The starting design is a nanobody directed at KdsC, a 3-deoxy-D-manno-octulosonate 8-phosphate phosphatase from Gammaproteobacteria.

Target: MGNIDSQIIKKANAVDLLIFDVDGVLTDGGIYISENGEESKRFFAQDGHGIKILQSINVEIAILSGRYSKSVEVRGKELGIKFIIQNSKDKYSDFKKNFMDKYKPENVCFVGDDIVDINLMKDAGLSITVPGANYNDVRKHADWITPRLGGFGAARDVCDLIYYAKKKNGPE

Starting nanobody: QVQLVESGGGLVQAEGSLRLSCLVSGDSLSNNKVGWYRQAPGKQREFVARIFISGYASYADSVRGRFTISKDNSKKTLYLQMGSLQPEDTAVYYCRLFRADGYWGQGTQVTVSS

Predicted complex (target, then binder):
């Protein structure tokens, strides 16, 4: 944390809403699909702890996914996430529809990993990707790349960044 | 290749006004967050203002209420309306696209005399 660009810390300090993609961010991108069409996913416990820590300091957490999975709904509710948006066909449109009446773009962090995330990444106050994002265009629009991979602590890295930035500029 | 051309700088008396312009090539103005930085002699380059693709504008505390950022996508031009200018606003002003590859123009000098 101490060697992160001061402009990234300033952007992280301003975050009031943190939006996660699921596949490749909260997960490693693996999707288990049964013969009956049911999906399951593997989540990482440290990411959940990071989310709870940010909620305790009044950072709102949201999920915005292009797929639907019941496991995402279950995990999100377990973590107290009020905004779980799945089946998104256009993430920037869903962001505008659901969040822009309450959250200024400069106060939004979005974590994405693929081409479909670029339009939202372009207009978030803080845009973050993960090391598994292989497209140069995704990386070009990220302000920061997490040290850890999706599903293995990337979301926790984001939570820790925001927490650090807010405590560094807190009352004490 | 993206080109940014700043203009509108000059010498102005304290409490005066200036309007800076930045011509942005191609579709880059409508497709990116864009804004202004400035660098005073002997100081680090600092953020002044930016405008998001959505049209939302944000400002550094030192200029809030005095400066207004705007854009005209059809003219491919970003603007900075500077009012109530003070000597400490003296700097070279730079237009920038907010992207990882970070484009900078040559800048335009603003000098505010007391």
């Amino acid at each position: 944390m101490g060697n992160i660009d001061s402009q990234i810390i300033k952007k992280a300090n301003a975050v009031d809403l943190l939006i996660f993609d699921v596949d490749g961010v909260l997960t490693d991108g693996g999707i288990y699909i049964s013969e009956n069409g049911e999906e399951s996913k593997r989540f990482f416990a440290q990411d959940g702890h990071g989310i709870k820590i940010l909620q305790s300091i009044n950072v709102e957490i949201a999920i915005l996914s292009g797929r639907y999975s019941k496991s995402v709904e279950v995990r999100g509710k377990e973590l107290g996430i009020k905004f779980i948006i799945q089946n998104s066909k256009d993430k920037y449109s869903d962001f505008k529809k659901n969040f822009m009446d309450k959250y200024k773009p400069e106060n939004v962090c979005f974590v994405g990993d693929d081409i479909v995330d670029i339009n939202l990444m372009k207009d978030a106050g803080l845009s973050i990707t993960v090391p598994g994002a292989n497209y140069n265009d995704v990386r070009k629009h990220a302000d920061w790349i997490t040290p850890r991979l999706g599903g293995f602590g990337a979301a926790r890295d984001v939570c820790d960044l925001i927490y650090y930035a807010k405590k560094k500029n807190g009352p004490e | 290749q993206v080109q940014l051309v700043e203009s509108g700088g000059g010498l102005v008396q304290a409490e005066g006004s200036l309007r800076l312009s930045c011509l942005v090539s191609g579709d880059s103005l409508s497709n990116n967050k864009v804004g202004w930085y400035r660098q005073a002699p002997g100081k680090q380059r600092e953020f002044v203002a930016r405008i998001f693709i959505s049209g939302y504008a944000s400002y550094a505390d030192s200029v809030r209420g005095r400066f207004t950022i705007s854009k005209d996508n059809s003219k491919k031009t970003l603007y900075l309306q500077m009012g109530s200018l003070q000597p400490e606003d003296t700097a070279v002003y730079y237009c920038r696209l907010f992207r990882a590859d970070g484009y900078w123009g040559q800048g335009t000098q603003v000098t505010v005399s007391s």

Numbering runs sequentially along each chain, without an antibody scheme. The nanobody's CDR2 lies across target residues 104–106 and 122–125, its CDR1 residue Lys33 hydrogen-bonds to the backbone of target Ala124, and its CDR3 meets target Lys140 and His141.

All structures and effects on binding are computed, not measured, and reflect how a structure prediction model scores the interface. Each mutant is built on and compared with the template, the best design so far. Substituted residues belong to the binder and their contact partners to the target.

## Mutant 1

Ala100 to Tyr changes a CDR3 residue that packs against Lys140 and shares a backbone hydrogen bond with it. The mutant scores below the template. No reliable pose emerges, so contacts cannot explain the drop.

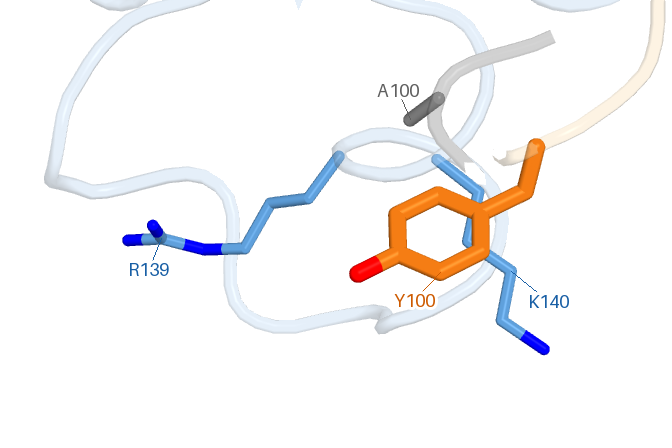
Ala100 to Tyr near target Arg139 and Lys140, with the old side chain gray, the new one orange and target residues blue. Each close-up shows one of several predicted models, with close polar atoms joined by dashes; the text follows the consensus of the predictions, so the two can differ.

## Mutant 2

Ile53 to Val shortens a CDR2 residue that rests on Lys122 and Asp123, its backbone hydrogen-bonded to the latter. The score is essentially unchanged. Valine touches only Lys122, but new contacts from binder Lys33 and Arg50 may compensate. The template keeps isoleucine.

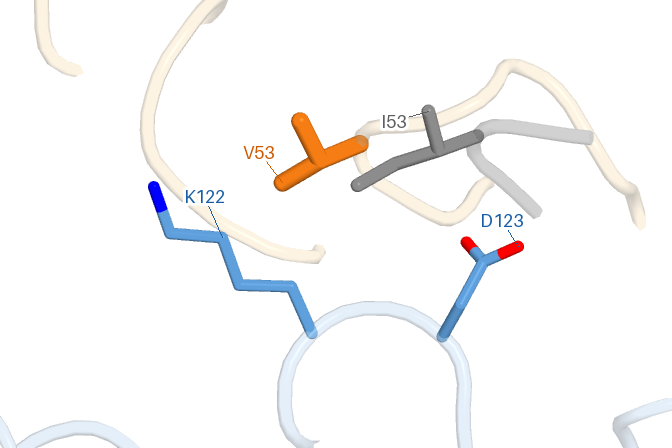
Ile53 to Val beside target Lys122 and Asp123.

## Mutant 3

Ile53 to Tyr places an aromatic ring at the same site, against Lys122 and Asp123. It scores above the template and is carried forward. Tyrosine also reaches Tyr92 and Asn119 and adds a backbone hydrogen bond with Lys122, while binder Lys33 gains a salt bridge with Asp143. This broader engagement probably accounts for the gain.

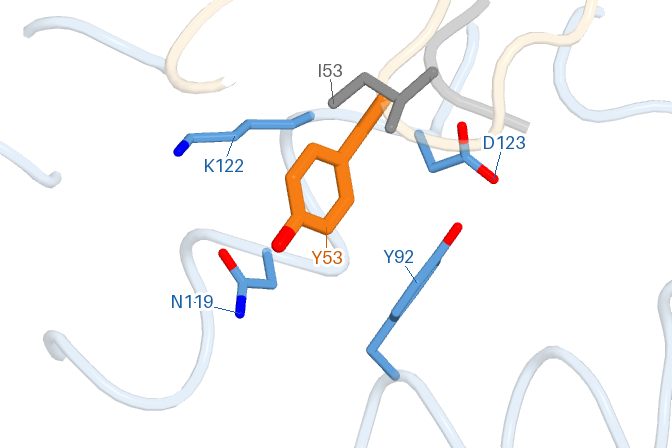
Ile53 to Tyr among target Tyr92, Asn119, Lys122 and Asp123.

## Mutant 4

Phe52 to Thr, Tyr53 to Met, Arg99 to Leu and Asp101 to Ser are combined. The two rings cover Pro105, Glu106 and residues 122–125, Arg99 lies against Lys140, and Asp101 grazes it. The mutant falls far below the template, with no dependable pose. Lost aromatic packing is a plausible cause, though no substitution is isolated.

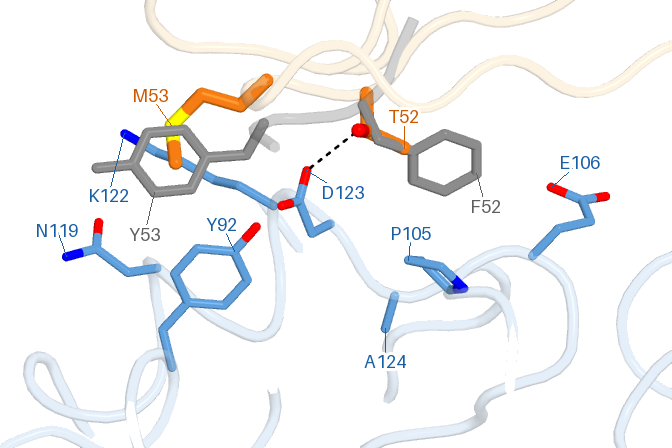
Phe52 to Thr and Tyr53 to Met near target Pro105, Glu106, Lys122 and Asp123.

## Mutant 5

Ala100 to Tyr recurs, now alongside Tyr53, with the alanine still bonded to Lys140. This time it scores level with the template and is not retained. The tyrosine finds no lasting partner, so its bulk appears to add nothing here.

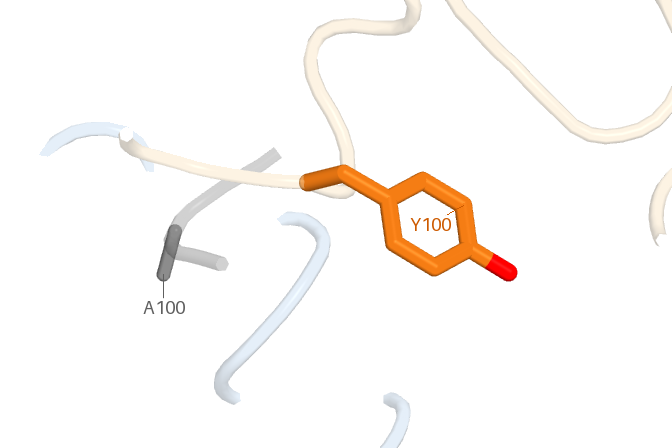
Ala100 to Tyr, with the template laid onto the mutant's pose.

## Mutant 6

Asn31 to Asp, Ala57 to Ile, Phe98 to Asp and Ala100 to Tyr come together. Asn31 has a backbone hydrogen bond to Lys122, Ala57 lacks a steady contact, Phe98 brushes Lys11, and Ala100 meets Lys140. Scoring above the template, this mutant replaces it.

Asp98 forms a salt bridge with Lys11, and Tyr100 packs on Ile145 and pairs its backbone with Ala142. Asp31 keeps the backbone bond, and Ile57 stays clear of the target. The new charge pair may help seat CDR3, but credit cannot be divided.

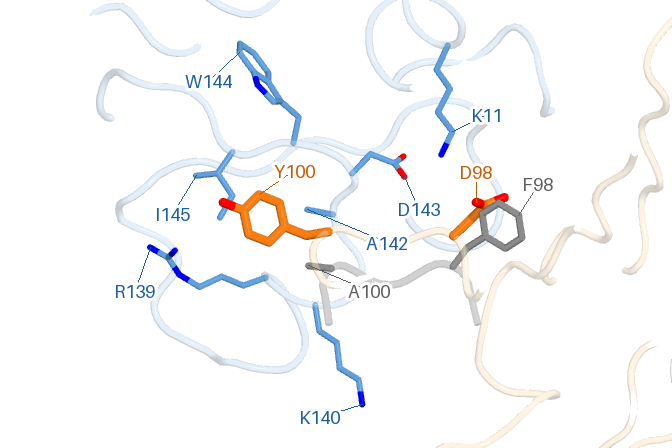
Phe98 to Asp and Ala100 to Tyr near target Lys11, Ala142 and Ile145.

## Mutant 7

Lys33 to Arg alters a residue that packs on Lys122, bonds to the Ala124 backbone and pairs with Asp143, close to Lys11. The score holds steady, and lysine stays. Arginine reproduces these contacts, suggesting that either positive side chain can serve.

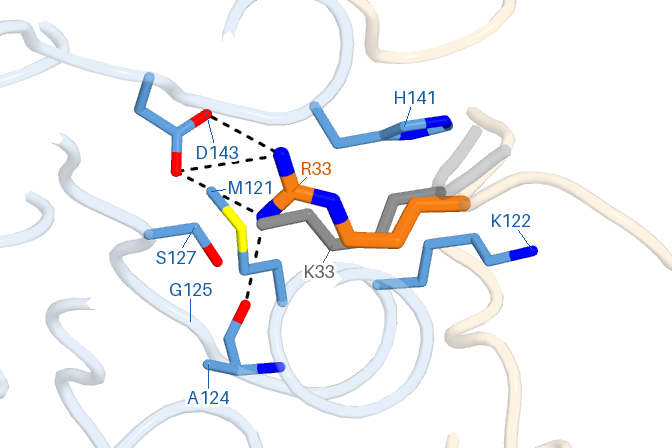
Lys33 to Arg near target Lys122, Ala124 and Asp143.

## Mutant 8

Lys33 to Glu and Tyr53 to Glu replace the partner of Asp143 and the ring against Lys122 and Asp123. The pair scores far below the template and yields no credible pose. Both glutamates would face aspartates, so repulsion is a likely contributor.

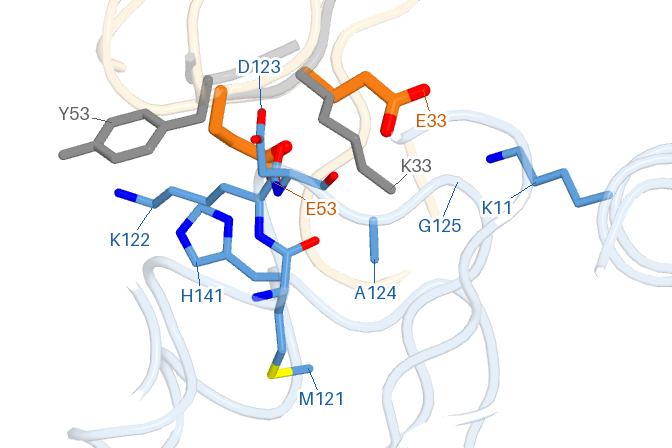
Lys33 to Glu and Tyr53 to Glu, laid onto the template's pose near target Lys122, Asp123 and Ala124.

## Mutant 9

Tyr53 to Ala and Tyr100 to His alter the ring spanning Tyr92, Asn119, Lys122 and Asp123 and the ring on Ile145. The result scores above the template, and both are adopted.

Ala53 retains the Lys122 packing and the backbone bond to Asp123. His100 hydrogen-bonds to the backbones of Arg139 and Ala142 and packs on Asp143, while binder Asp31 trades its backbone bond to Lys122 for a salt bridge. These polar contacts may outweigh the lost packing, although neither substitution is tested alone.

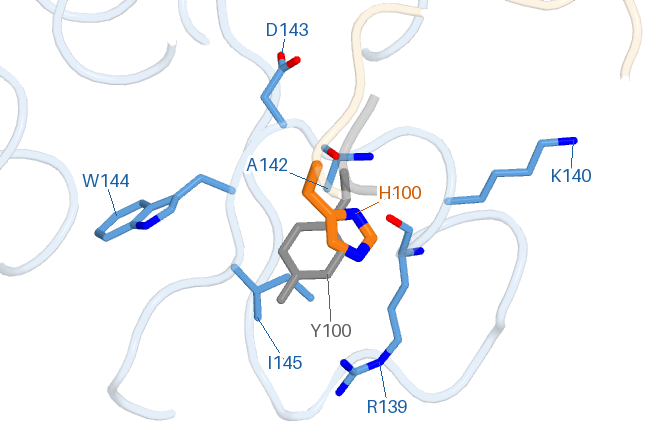
Tyr100 to His near target Arg139, Ala142 and Asp143.

## Mutant 10

This mutant carries Lys33 to Arg, Ala53 to Val, Ser54 to Asn and Asp98 to Phe. Lys33 pairs with Asp143, Ala53 and Ser54 bond to Asp123, and Asp98 pairs with Lys11. Its score lies far below the template's. Most contacts survive, but Asn54 keeps only the backbone bond to Asp123, and Phe98 merely packs on Lys11. Since arginine and valine were each tolerated earlier, these polar losses are the likelier causes.

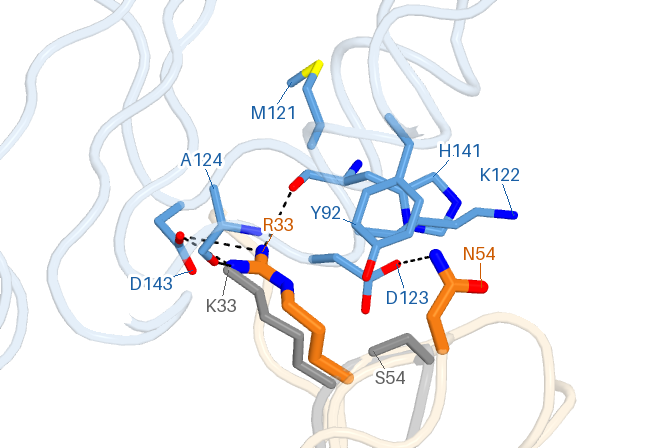
Lys33 to Arg and Ser54 to Asn near target Tyr92, Asp123 and Asp143.

## Mutant 11

Asp98 to Phe and His100 to Ala restore the starting residues in place of the partners of Lys11 and of Arg139 and Ala142. The mutant scores far below the template, and its pose is uncertain. CDR3 probably loses two polar anchors at once.

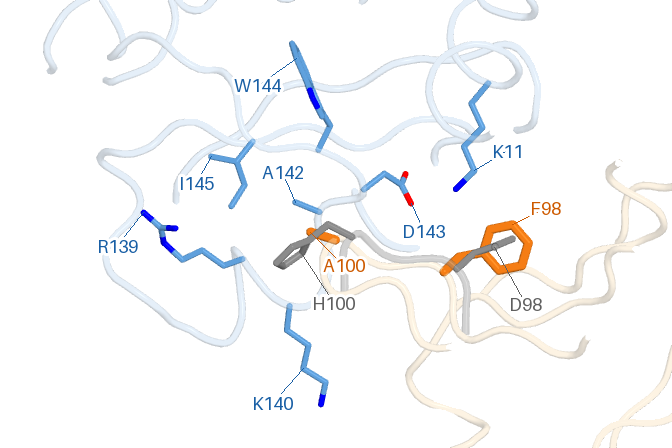
Asp98 to Phe and His100 to Ala near target Lys11, Arg139 and Ala142.

## Mutant 12

Asp27 to Tyr changes a residue salt-bridged to Lys140, and His100 to Ala again changes the partner of Arg139 and Ala142. Together they score far below the template. Tyr27 only skims Lys140 and His141, while Ala100 keeps its backbone pairing with Ala142 but lacks the histidine's side-chain bonds. Either loss could be responsible.

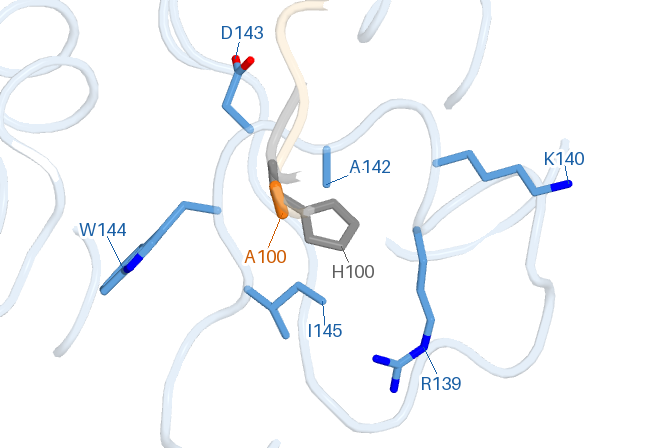
His100 to Ala near target Arg139, Ala142 and Asp143.

## Mutant 13

Asn32 to Tyr enlarges a CDR1 residue in light contact with His141. It scores above the template and is kept. The ring packs against Lys140 and His141, apparently filling an underused surface. Binder Asp27 loses its salt bridge with Lys140, so that pairing seems dispensable here.

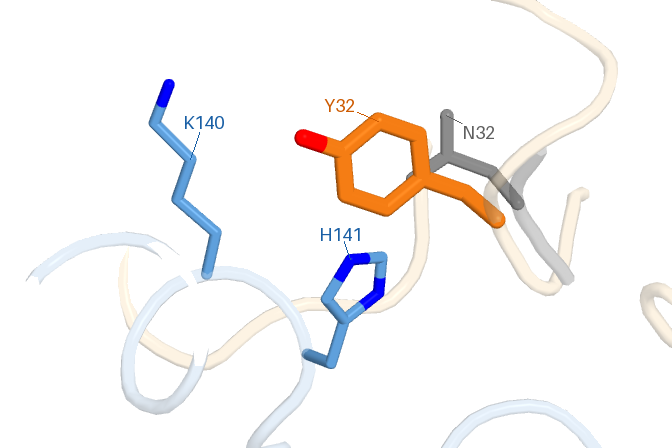
Asn32 to Tyr beside target Lys140 and His141.

## Mutant 14

Arg50 to Glu reverses a positive charge lying near the likewise positive Lys11. The mutant scores far below the template. Glu50 finds no stable partner, and binder Tyr32, Lys33 and Ala53 each lose a contact. Arginine may therefore support the surrounding arrangement, a role its own target contact does not reveal.

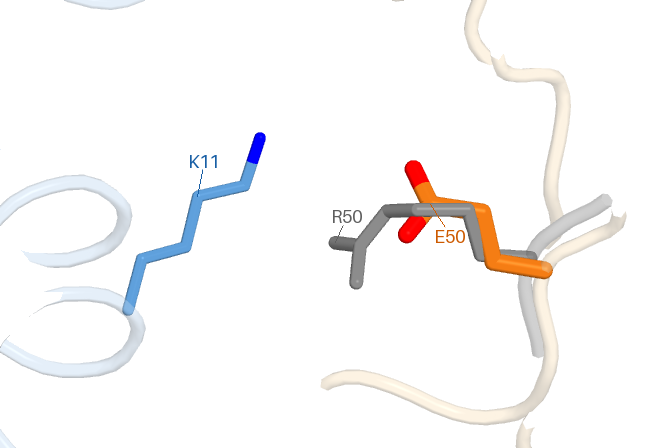
Arg50 to Glu near target Lys11.

## Mutant 15

Lys33 to Glu is paired with Tyr56 to Phe. The lysine bonds to Ala124, Ser127 and Asp143, and the tyrosine packs on Pro105 and hydrogen-bonds to Glu106. The score drops far below the template's, and no pose is trustworthy. Charge reversal beside Asp143 is the stronger suspect, although the missing hydroxyl may contribute.

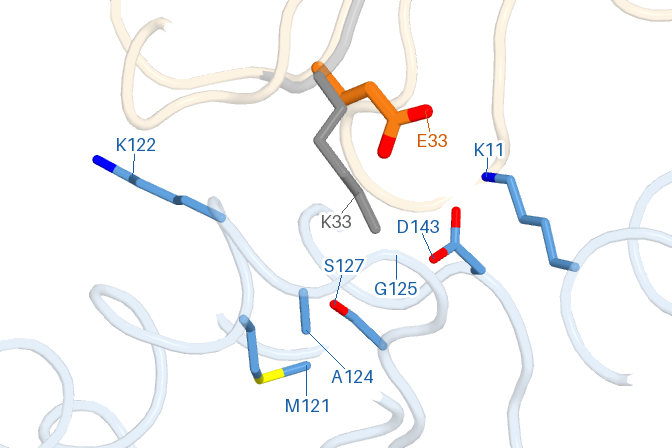
Lys33 to Glu, laid onto the template's pose near target Ala124, Ser127 and Asp143.

## Mutant 16

Asp31 to Pro, Tyr56 to Lys, Asp98 to Lys and Arg99 to Glu change the partners of Lys122, Glu106, Lys11 and Lys140, respectively. This combination scores far below the template, without a settled pose. Removing two salt bridges and setting a lysine opposite Lys11 could explain it, but individual effects are unresolved.

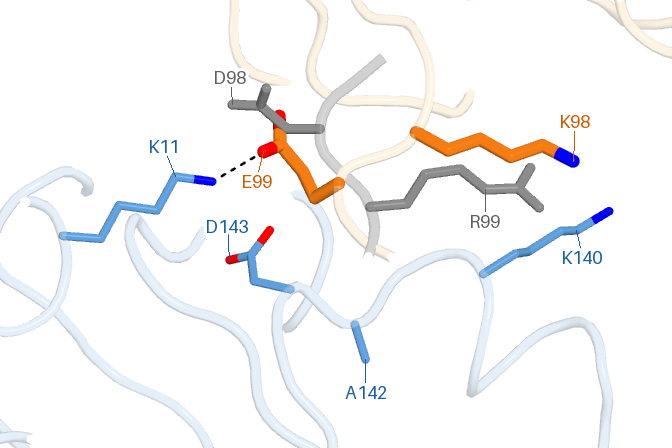
Asp98 to Lys and Arg99 to Glu near target Lys11, Lys140 and Asp143.

## Mutant 17

Asp31 to Phe and Lys33 to Arg replace the salt-bridge partners of Lys122 and Asp143. The mutant scores far below the template. Arg33 preserves its bridge, whereas Phe31 only brushes Lys122 and His141. Because arginine alone was neutral in an earlier template, losing Asp31 is the more probable cause.

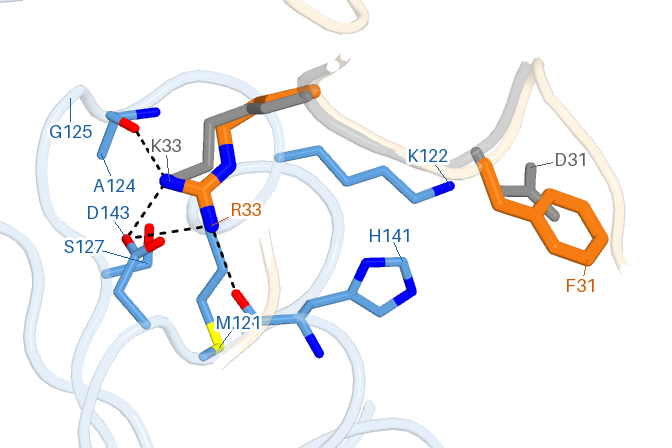
Asp31 to Phe and Lys33 to Arg near target Lys122, His141 and Asp143.

## What the predictions favor

The best design is mutant 13, which scores far above the start and has a confidently predicted interface. It carries Asn31 to Asp, Asn32 to Tyr, Ile53 to Ala, Ala57 to Ile, Phe98 to Asp and Ala100 to His.

Final nanobody: QVQLVESGGGLVQAEGSLRLSCLVSGDSLSDYKVGWYRQAPGKQREFVARIFASGYISYADSVRGRFTISKDNSKKTLYLQMGSLQPEDTAVYYCRLDRHDGYWGQGTQVTVSS

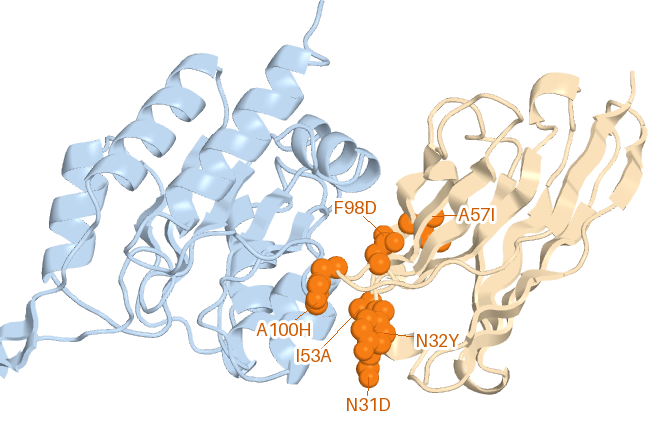
The final complex, with the target pale blue, the binder pale orange and side chains that differ from the start as orange spheres.

The predictions favor matched charges: acids at binder positions 31 and 98 opposite target Lys122 and Lys11, and a positive residue at 33 opposite target Asp143. They also favor an aromatic ring at 32 against target Lys140 and His141, and histidine at 100 along target residues 139–145.

In CDR2, binder Phe52 and Tyr56 cover target Pro105 and Glu106, while Ser54 and Ser58 hydrogen-bond to target Asp123 and Glu106. Position 53 accommodates several uncharged side chains, and its final contacts rely largely on the backbone.

The predictions disfavor glutamate at 50 and, on evidence from combined substitutions, an acid at 33, loss of the acids at 31 or 98, and a return to alanine at 100.